# Shaping a minibinder against ribonuclease VapC

The target is VapC, a bacterial ribonuclease. Its binding site is a largely helical surface where leucines, valines and alanines lie among loops and a few acidic side chains.

Target sequence: MSRAVLDASALLALLNQEVGAEKVAPFLADAAISTVNLAEVVTRLALAGMPESAIREVLNVLPLETVLFDVEQSIEVGLLAPATRPSGLSLGDRVCLVLARRLDATAVTADQAWADIDAGVSVKLIR

The starting design, a minibinder of 65 residues: MKKKKKKKKKRKKLLKKRLKKFKKFDKFLKDFLEENGDEAKETAENLLKFPKMIMKIIREELKKL

The two are predicted to dock like this:
């Protein structure tokens, strides 16, 4: 339906079949992810013991548009920090929100802290 | 008109392509676990469910087209 941008928590919930995975799956029809959030996902898979070859196959099967993180996004992420600091959102969280705003998309997350964020972006909580 | 029919045909082709990729991935995971048993076992076991969930959704969508 509407375009989605996934954060790391949403994608990991799908891959690990956590609570909310079924809410993420429909968004894959037209989804994007920042390379920063993708790095977070790869980090978690590597720490869980997955070798490079298996990680690469996971990335290959995912029907996600990967969007490179650039200088303009870096500026927007930094400028979003004052508004999101009280809620404790990480750098990666702000990266996801900025991309969603740029793409006029829904930011999809498992992190309930996003429910109260006024960042001009529609947010979908999967749990 | 012609755009609606063309859009439906394009979506059907996309879904079939994705289904083929997920079938291949499912086989890869099965083979991987047989060869590497204990390594990343819990993550890999949960990951086996992921392609099956997606393939089920894709097959249901294809039936509607």
């Amino acid at each position: 339906m509407s375009r989605a941008v996934l954060d790391a928590s949403a994608l990991l919930a799908l891959l690990n079949q956590e609570v909310g995975a079924e809410k993420v799956a429909p968004f894959l029809a037209d989804a994007a992810i920042s390379t920063v959030n993708l790095a977070e996902v790869v980090t978690r898979l590597a720490l869980a013991g997955m070798p490079e070859s298996a990680i690469r196959e996971v990335l290959n099967v995912l029907p996600l548009e990967t969007v490179l993180f650039d200088v303009e996004q870096s500026i927007e992420v930094g400028l979003l920090a004052p508004a999101t600091r009280p809620s404790g959102l990480s750098l990666g969280d702000r990266v996801c929100l900025v991309l969603a705003r740029r793409l006029d998309a829904t930011a999809v997350t498992a992190d309930q802290a996003w429910a109260d964020i006024d960042a001009g972006v529609s947010v979908k909580l999967i749990r | 008109m012609k755009k609606k029919k063309k859009k439906k045909k394009k979506r059907k082709k996309l879904l079939k392509k994705r289904l083929k990729k997920f079938k291949k991935f499912d086989k890869f995971l099965k083979d991987f676990l047989e060869e590497n048993g204990d390594e990343a076992k819990e993550t890999a076991e949960n990951l086996l469910k992921f392609p099956k969930m997606i393939m089920k959704i894709i097959r249901e969508e294809l039936k509607k087209l």

Every structure and every verdict on binding here comes from computation, not experiment. Each step alters the baseline, meaning the best design so far, and is compared with it.

## The first helix

How does swapping the binder's phenylalanine 25 to tyrosine fare? It ranks far worse. In the baseline, Phe25 rests against the target's Glu57, Val58 and Val61, whereas the variant cannot be placed reliably. The added hydroxyl may be hard to bury beside the valines.

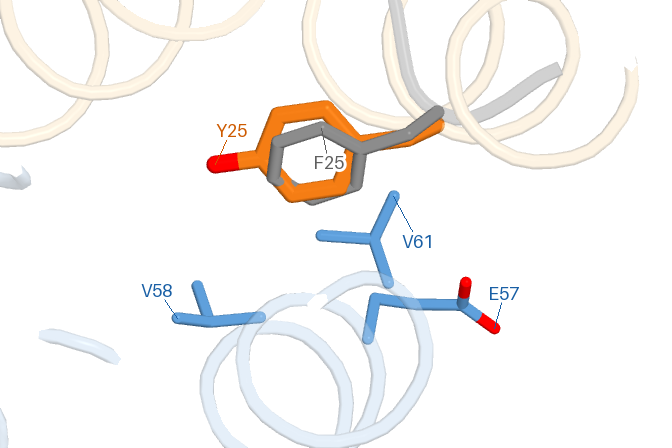
Phenylalanine 25 to tyrosine near the target's Glu57, Val58 and Val61, with the old side chain gray, the new one orange and target residues blue. In every panel, a dashed line is a polar contact in that particular model; the description keeps to bonds found in a majority of the models.

What follows from lysine 21 to proline? This swap is predicted to be strongly deleterious. The binder's Lys21 hydrogen-bonds to the backbone of the target's Asn60, and with proline no trustworthy complex emerges. Proline cannot donate that bond and probably distorts the first helix too.

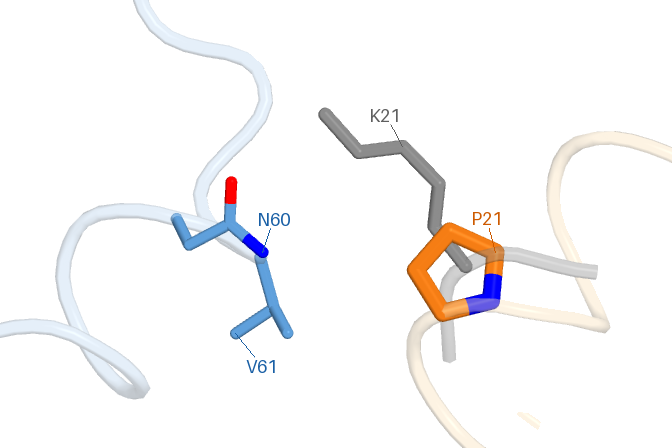
Lysine 21 to proline, with the target's Asn60 and Val61.

And arginine 18 to glutamine? Affinity is expected to fall sharply. The binder's Arg18 leans on the target's Pro63, while the glutamine variant's placement is uncertain. A shorter polar side chain may offer the proline ring too little hydrocarbon.

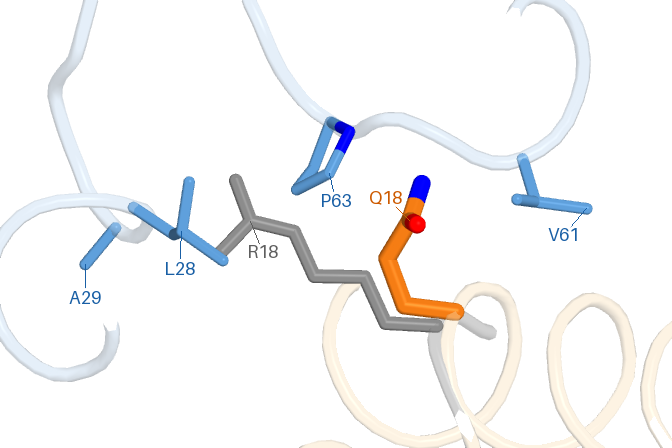
Arginine 18 to glutamine, with the target's Leu28, Ala29, Val61 and Pro63.

## Both helices and the connecting loop

What does phenylalanine 50 to isoleucine do? It underperforms badly in silico. From the binder's second helix, Phe50 meets the target's Leu14, Leu15 and Leu62, and the variant has no dependable binding position. Isoleucine is also hydrophobic, but probably too small to fill this leucine-lined space.

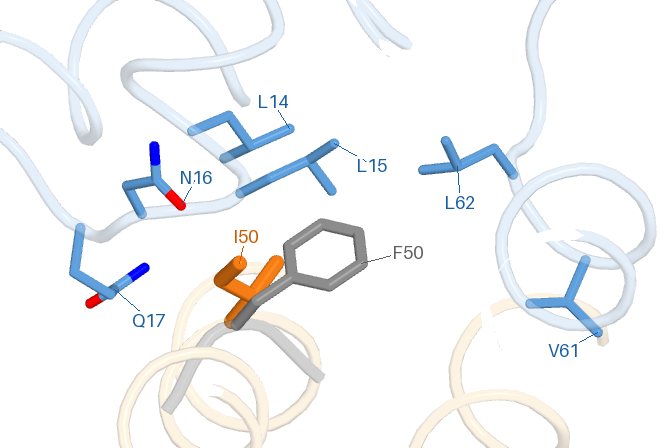
Phenylalanine 50 to isoleucine, with the target's Leu14, Leu15, Asn16, Gln17, Val61 and Leu62.

How about alanine 40 to serine, in the binder's loop? The design ranks worse. Neither residue keeps steady contact with the target, so the contacts do not explain the drop.

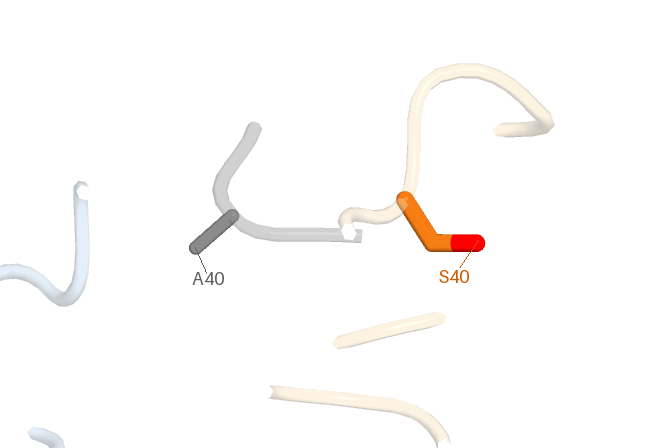
Alanine 40 to serine, with the old binder laid onto the new pose and no target residue near enough to draw.

What comes of arginine 18 to tyrosine? The modelled interface deteriorates severely. Where Arg18 met the target's Pro63, no reliable arrangement is found. Tyrosine has ample hydrocarbon, so its rigid bulk or its hydroxyl may be the obstacle.

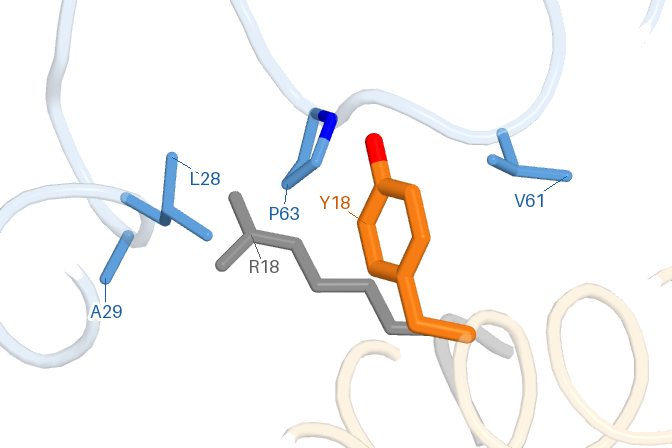
Arginine 18 to tyrosine, with the target's Leu28, Ala29, Val61 and Pro63.

What is the effect of isoleucine 54 to methionine? It is expected to enhance affinity, and Met54 enters the baseline. On the binder's second helix, Ile54 only grazes the target's Leu14, Ala25 and Leu28, whereas methionine settles against Leu28. Its longer, flexible chain probably reaches that leucine more easily, outweighing a lost contact between the binder's Phe32 and the target's Ala54.

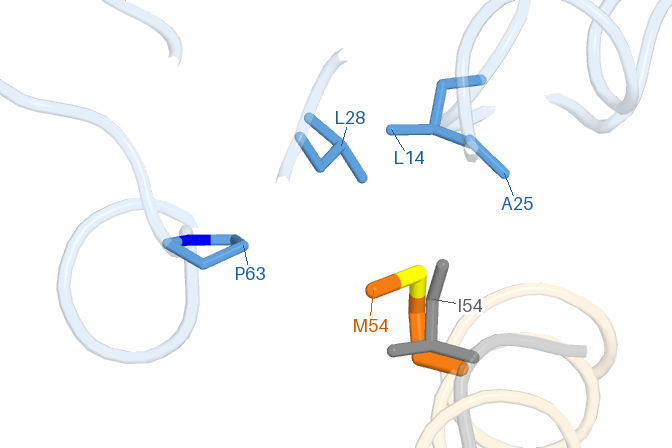
Isoleucine 54 to methionine, with the target's Leu14, Ala25, Leu28 and Pro63.

How do lysine 6 to arginine, phenylalanine 28 to tyrosine, glutamate 39 to valine and isoleucine 57 to leucine fare together? The combination outperforms the baseline in silico, and all four swaps are carried forward. The binder's Tyr28 keeps the old ring's contacts with the target's Ala54 and Glu57 and adds a hydrogen bond to the Ala54 backbone. Val39 brushes the target's Gly49 and Pro51, where glutamate had no steady contact. Position 57 still just skims the target's Ala25, and position 6 stays unengaged. The hydrogen bond is a plausible contributor, but no swap can be credited alone.

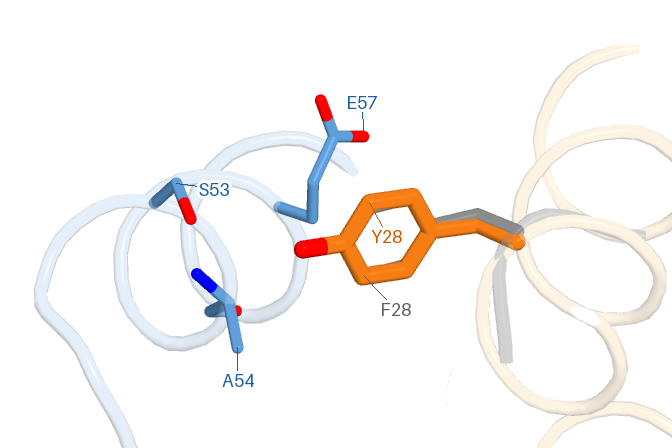
Phenylalanine 28 to tyrosine, with the target's Ser53, Ala54 and Glu57.

## Aromatic positions and their neighbours

What happens with phenylalanine 22 to tyrosine, phenylalanine 25 to tryptophan, phenylalanine 32 to valine and methionine 53 to threonine? The set ranks far worse. In the baseline, Phe22 and Phe25 share the target's Val61, Phe32 meets its Pro51, and Met53 its Gln17. The variant yields no credible complex. Added bulk at the first two positions or lost bulk at the others could be responsible.

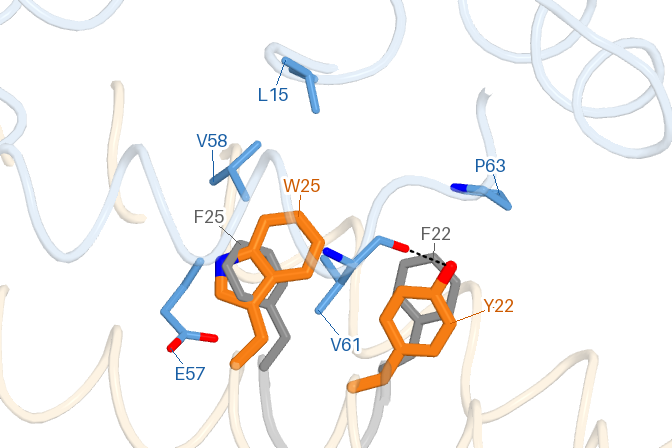
Phenylalanine 25 to tryptophan and phenylalanine 22 to tyrosine, with the target's Leu15, Glu57, Val58, Val61 and Pro63.

And phenylalanine 32 to tyrosine by itself? It is expected to reduce affinity greatly. The ring still lies against the target's Pro51, but the binder's Ala40 and Thr43 lose contact with the target's Met50. The hydroxyl may nudge the binder's loop region away, a cost felt beyond the swapped residue.

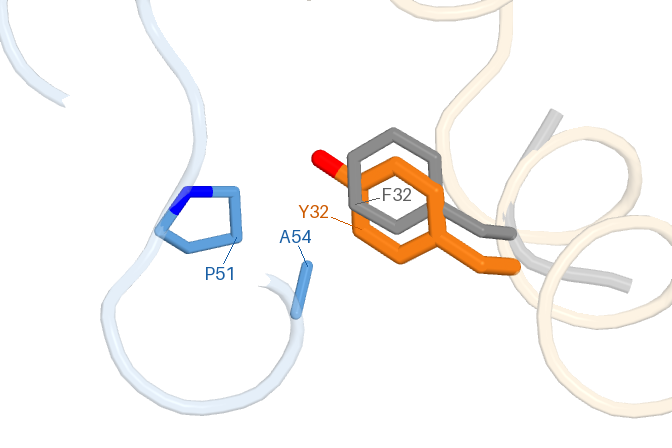
Phenylalanine 32 to tyrosine, with the target's Pro51 and Ala54.

How does arginine 18 to isoleucine compare? The modelled interface improves, and Ile18 joins the baseline. Contact with the target's Pro63 persists. In addition, the binder's Arg11 forms a salt bridge with the target's Asp30, while its Phe22 reaches Pro63 and its Phe50 reaches Leu28. Unlike glutamine or tyrosine, both tried on an earlier baseline, isoleucine is compact and wholly nonpolar, which may let the binder sit closer.

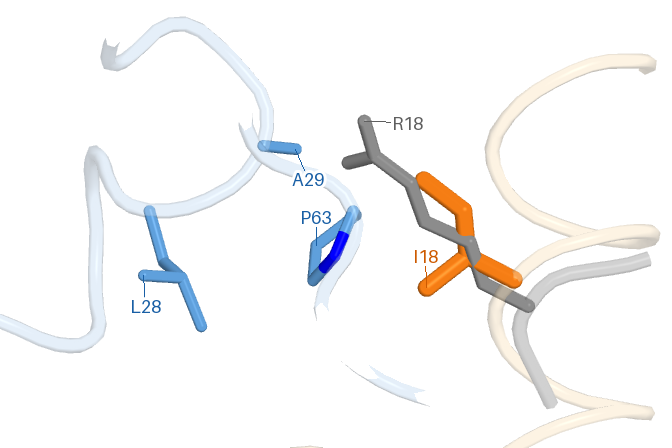
Arginine 18 to isoleucine, with the target's Leu28, Ala29 and Pro63.

What results from phenylalanine 22 to leucine, phenylalanine 25 to tyrosine, lysine 49 to serine and phenylalanine 50 to leucine? Together they are predicted to be highly deleterious. The baseline's three rings cover the target's valine and leucine patches, and its Lys49 lies along the target's Gln17. The variant cannot be positioned with confidence. Tyr25 already fared poorly alone, so this step says little about the other swaps.

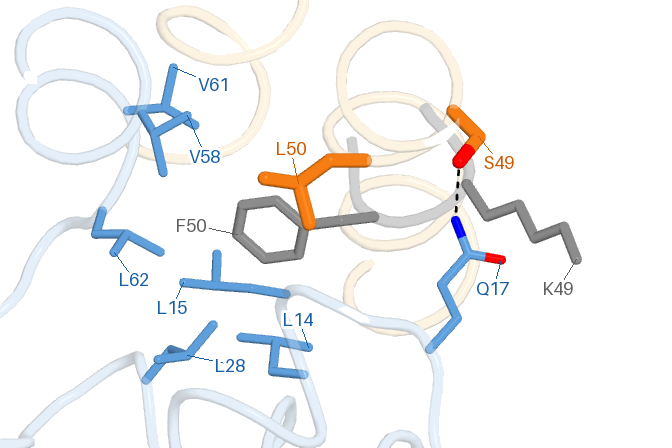
Phenylalanine 50 to leucine and lysine 49 to serine, with the target's Leu14, Leu15, Gln17, Leu28, Val58, Val61 and Leu62.

## The second helix and the valine patch

What about asparagine 46 to threonine? It is predicted to be neutral, so the baseline keeps Asn46. Either side chain meets the target's Asn16. The binder's Arg11 trades its Asp30 salt bridge for a hydrogen bond to the backbone of the target's Pro26, and the binder's Leu14 and Leu15 gain contact with the target's Ala29. Meanwhile, Phe25 loses the target's Val58, and Tyr28 no longer rests against its Ala54. These shifts seem to cancel.

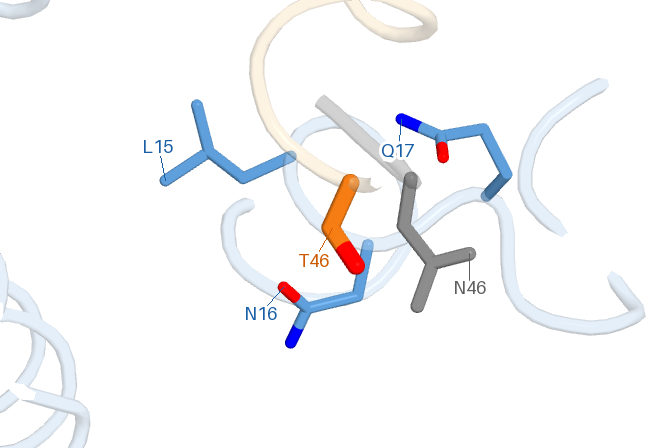
Asparagine 46 to threonine, with the target's Leu15, Asn16 and Gln17.

How do phenylalanine 25 to arginine, tyrosine 28 to isoleucine, leucine 47 to tryptophan and leucine 57 to valine perform? The group underperforms heavily in silico, with no dependable complex. It puts a charge by the target's valines and removes the hydroxyl that bonds to its Ala54. It also enlarges the binder residue facing the target's Leu15 and Met50 and shortens the one facing Ala25 and Pro26. Any of these could contribute.

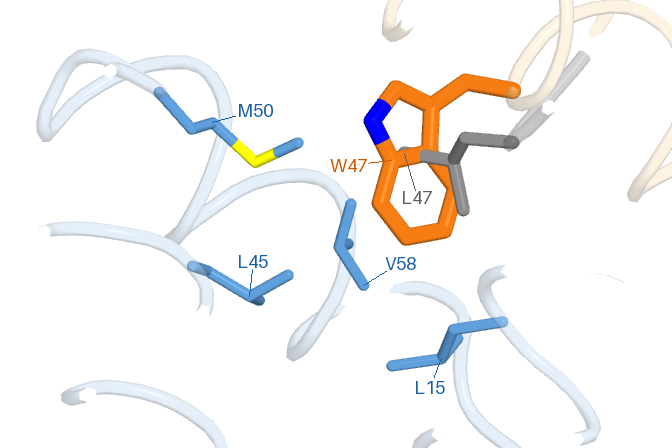
Leucine 47 to tryptophan, with the target's Leu15, Leu45, Met50 and Val58.

What does phenylalanine 25 to asparagine bring? A steep loss of affinity is expected. The ring that spans the target's Glu57, Val58 and Val61 is gone, and the binder's placement becomes doubtful. Given tyrosine's result too, this spot appears to prefer a large side chain free of polar groups.

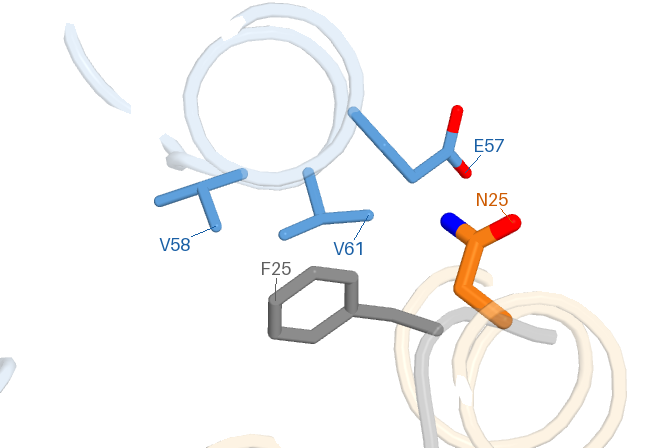
Phenylalanine 25 to asparagine, with the target's Glu57, Val58 and Val61.

And phenylalanine 22 to methionine? It ranks far worse. Methionine keeps contact with the target's Val61 but not Pro63. The binder's Leu57 also loses the target's Pro26, although Ile18 gains its Ala29. A broad ring probably bridges Val61 and Pro63 better than a slender chain.

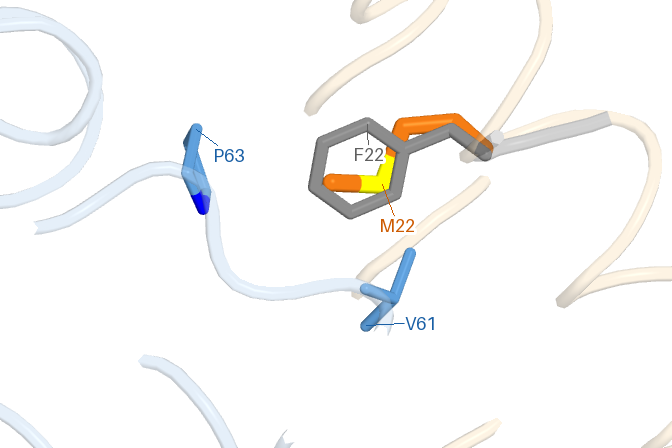
Phenylalanine 22 to methionine, with the target's Val61 and Pro63.

## What VapC asks of a binder

The best design is the baseline reached with arginine 18 to isoleucine. It carries Arg6, Ile18, Tyr28, Val39, Met54 and Leu57, ranks far better than the start and has a confidently predicted interface.

Final sequence: MKKKKRKKKKRKKLLKKILKKFKKFDKYLKDFLEENGDVAKETAENLLKFPKMMMKLIREELKKL

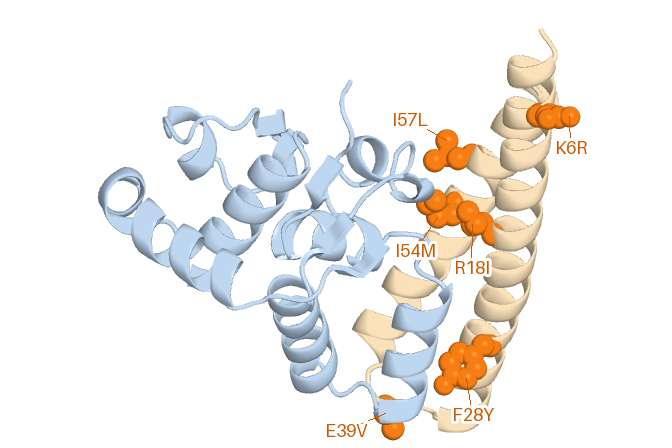
The whole final complex, with the target pale blue, the binder pale orange and side chains that differ from the start as orange spheres.

The predictions favor a core of phenylalanines on the binder: Phe22 across the target's Val61 and Pro63, Phe25 over its Glu57, Val58 and Val61, Phe32 by its Pro51, and Phe50 among its leucines. They also favor a compact nonpolar side chain at binder position 18 and a long, flexible one at 54, reaching the target's Leu28. The binder's Leu47, Met53 and Leu57 extend this nonpolar face, though none is tested alone.

Polar links in the model run from the binder's Tyr28 to the backbone of the target's Ala54, and from its Arg11 to the target's Asp30. Binder position 46 accepts asparagine or threonine. The predictions argue against hydroxyls at binder positions 25, 32 and 40, smaller side chains at 22, 25 and 50, glutamine or tyrosine at 18, and proline at 21.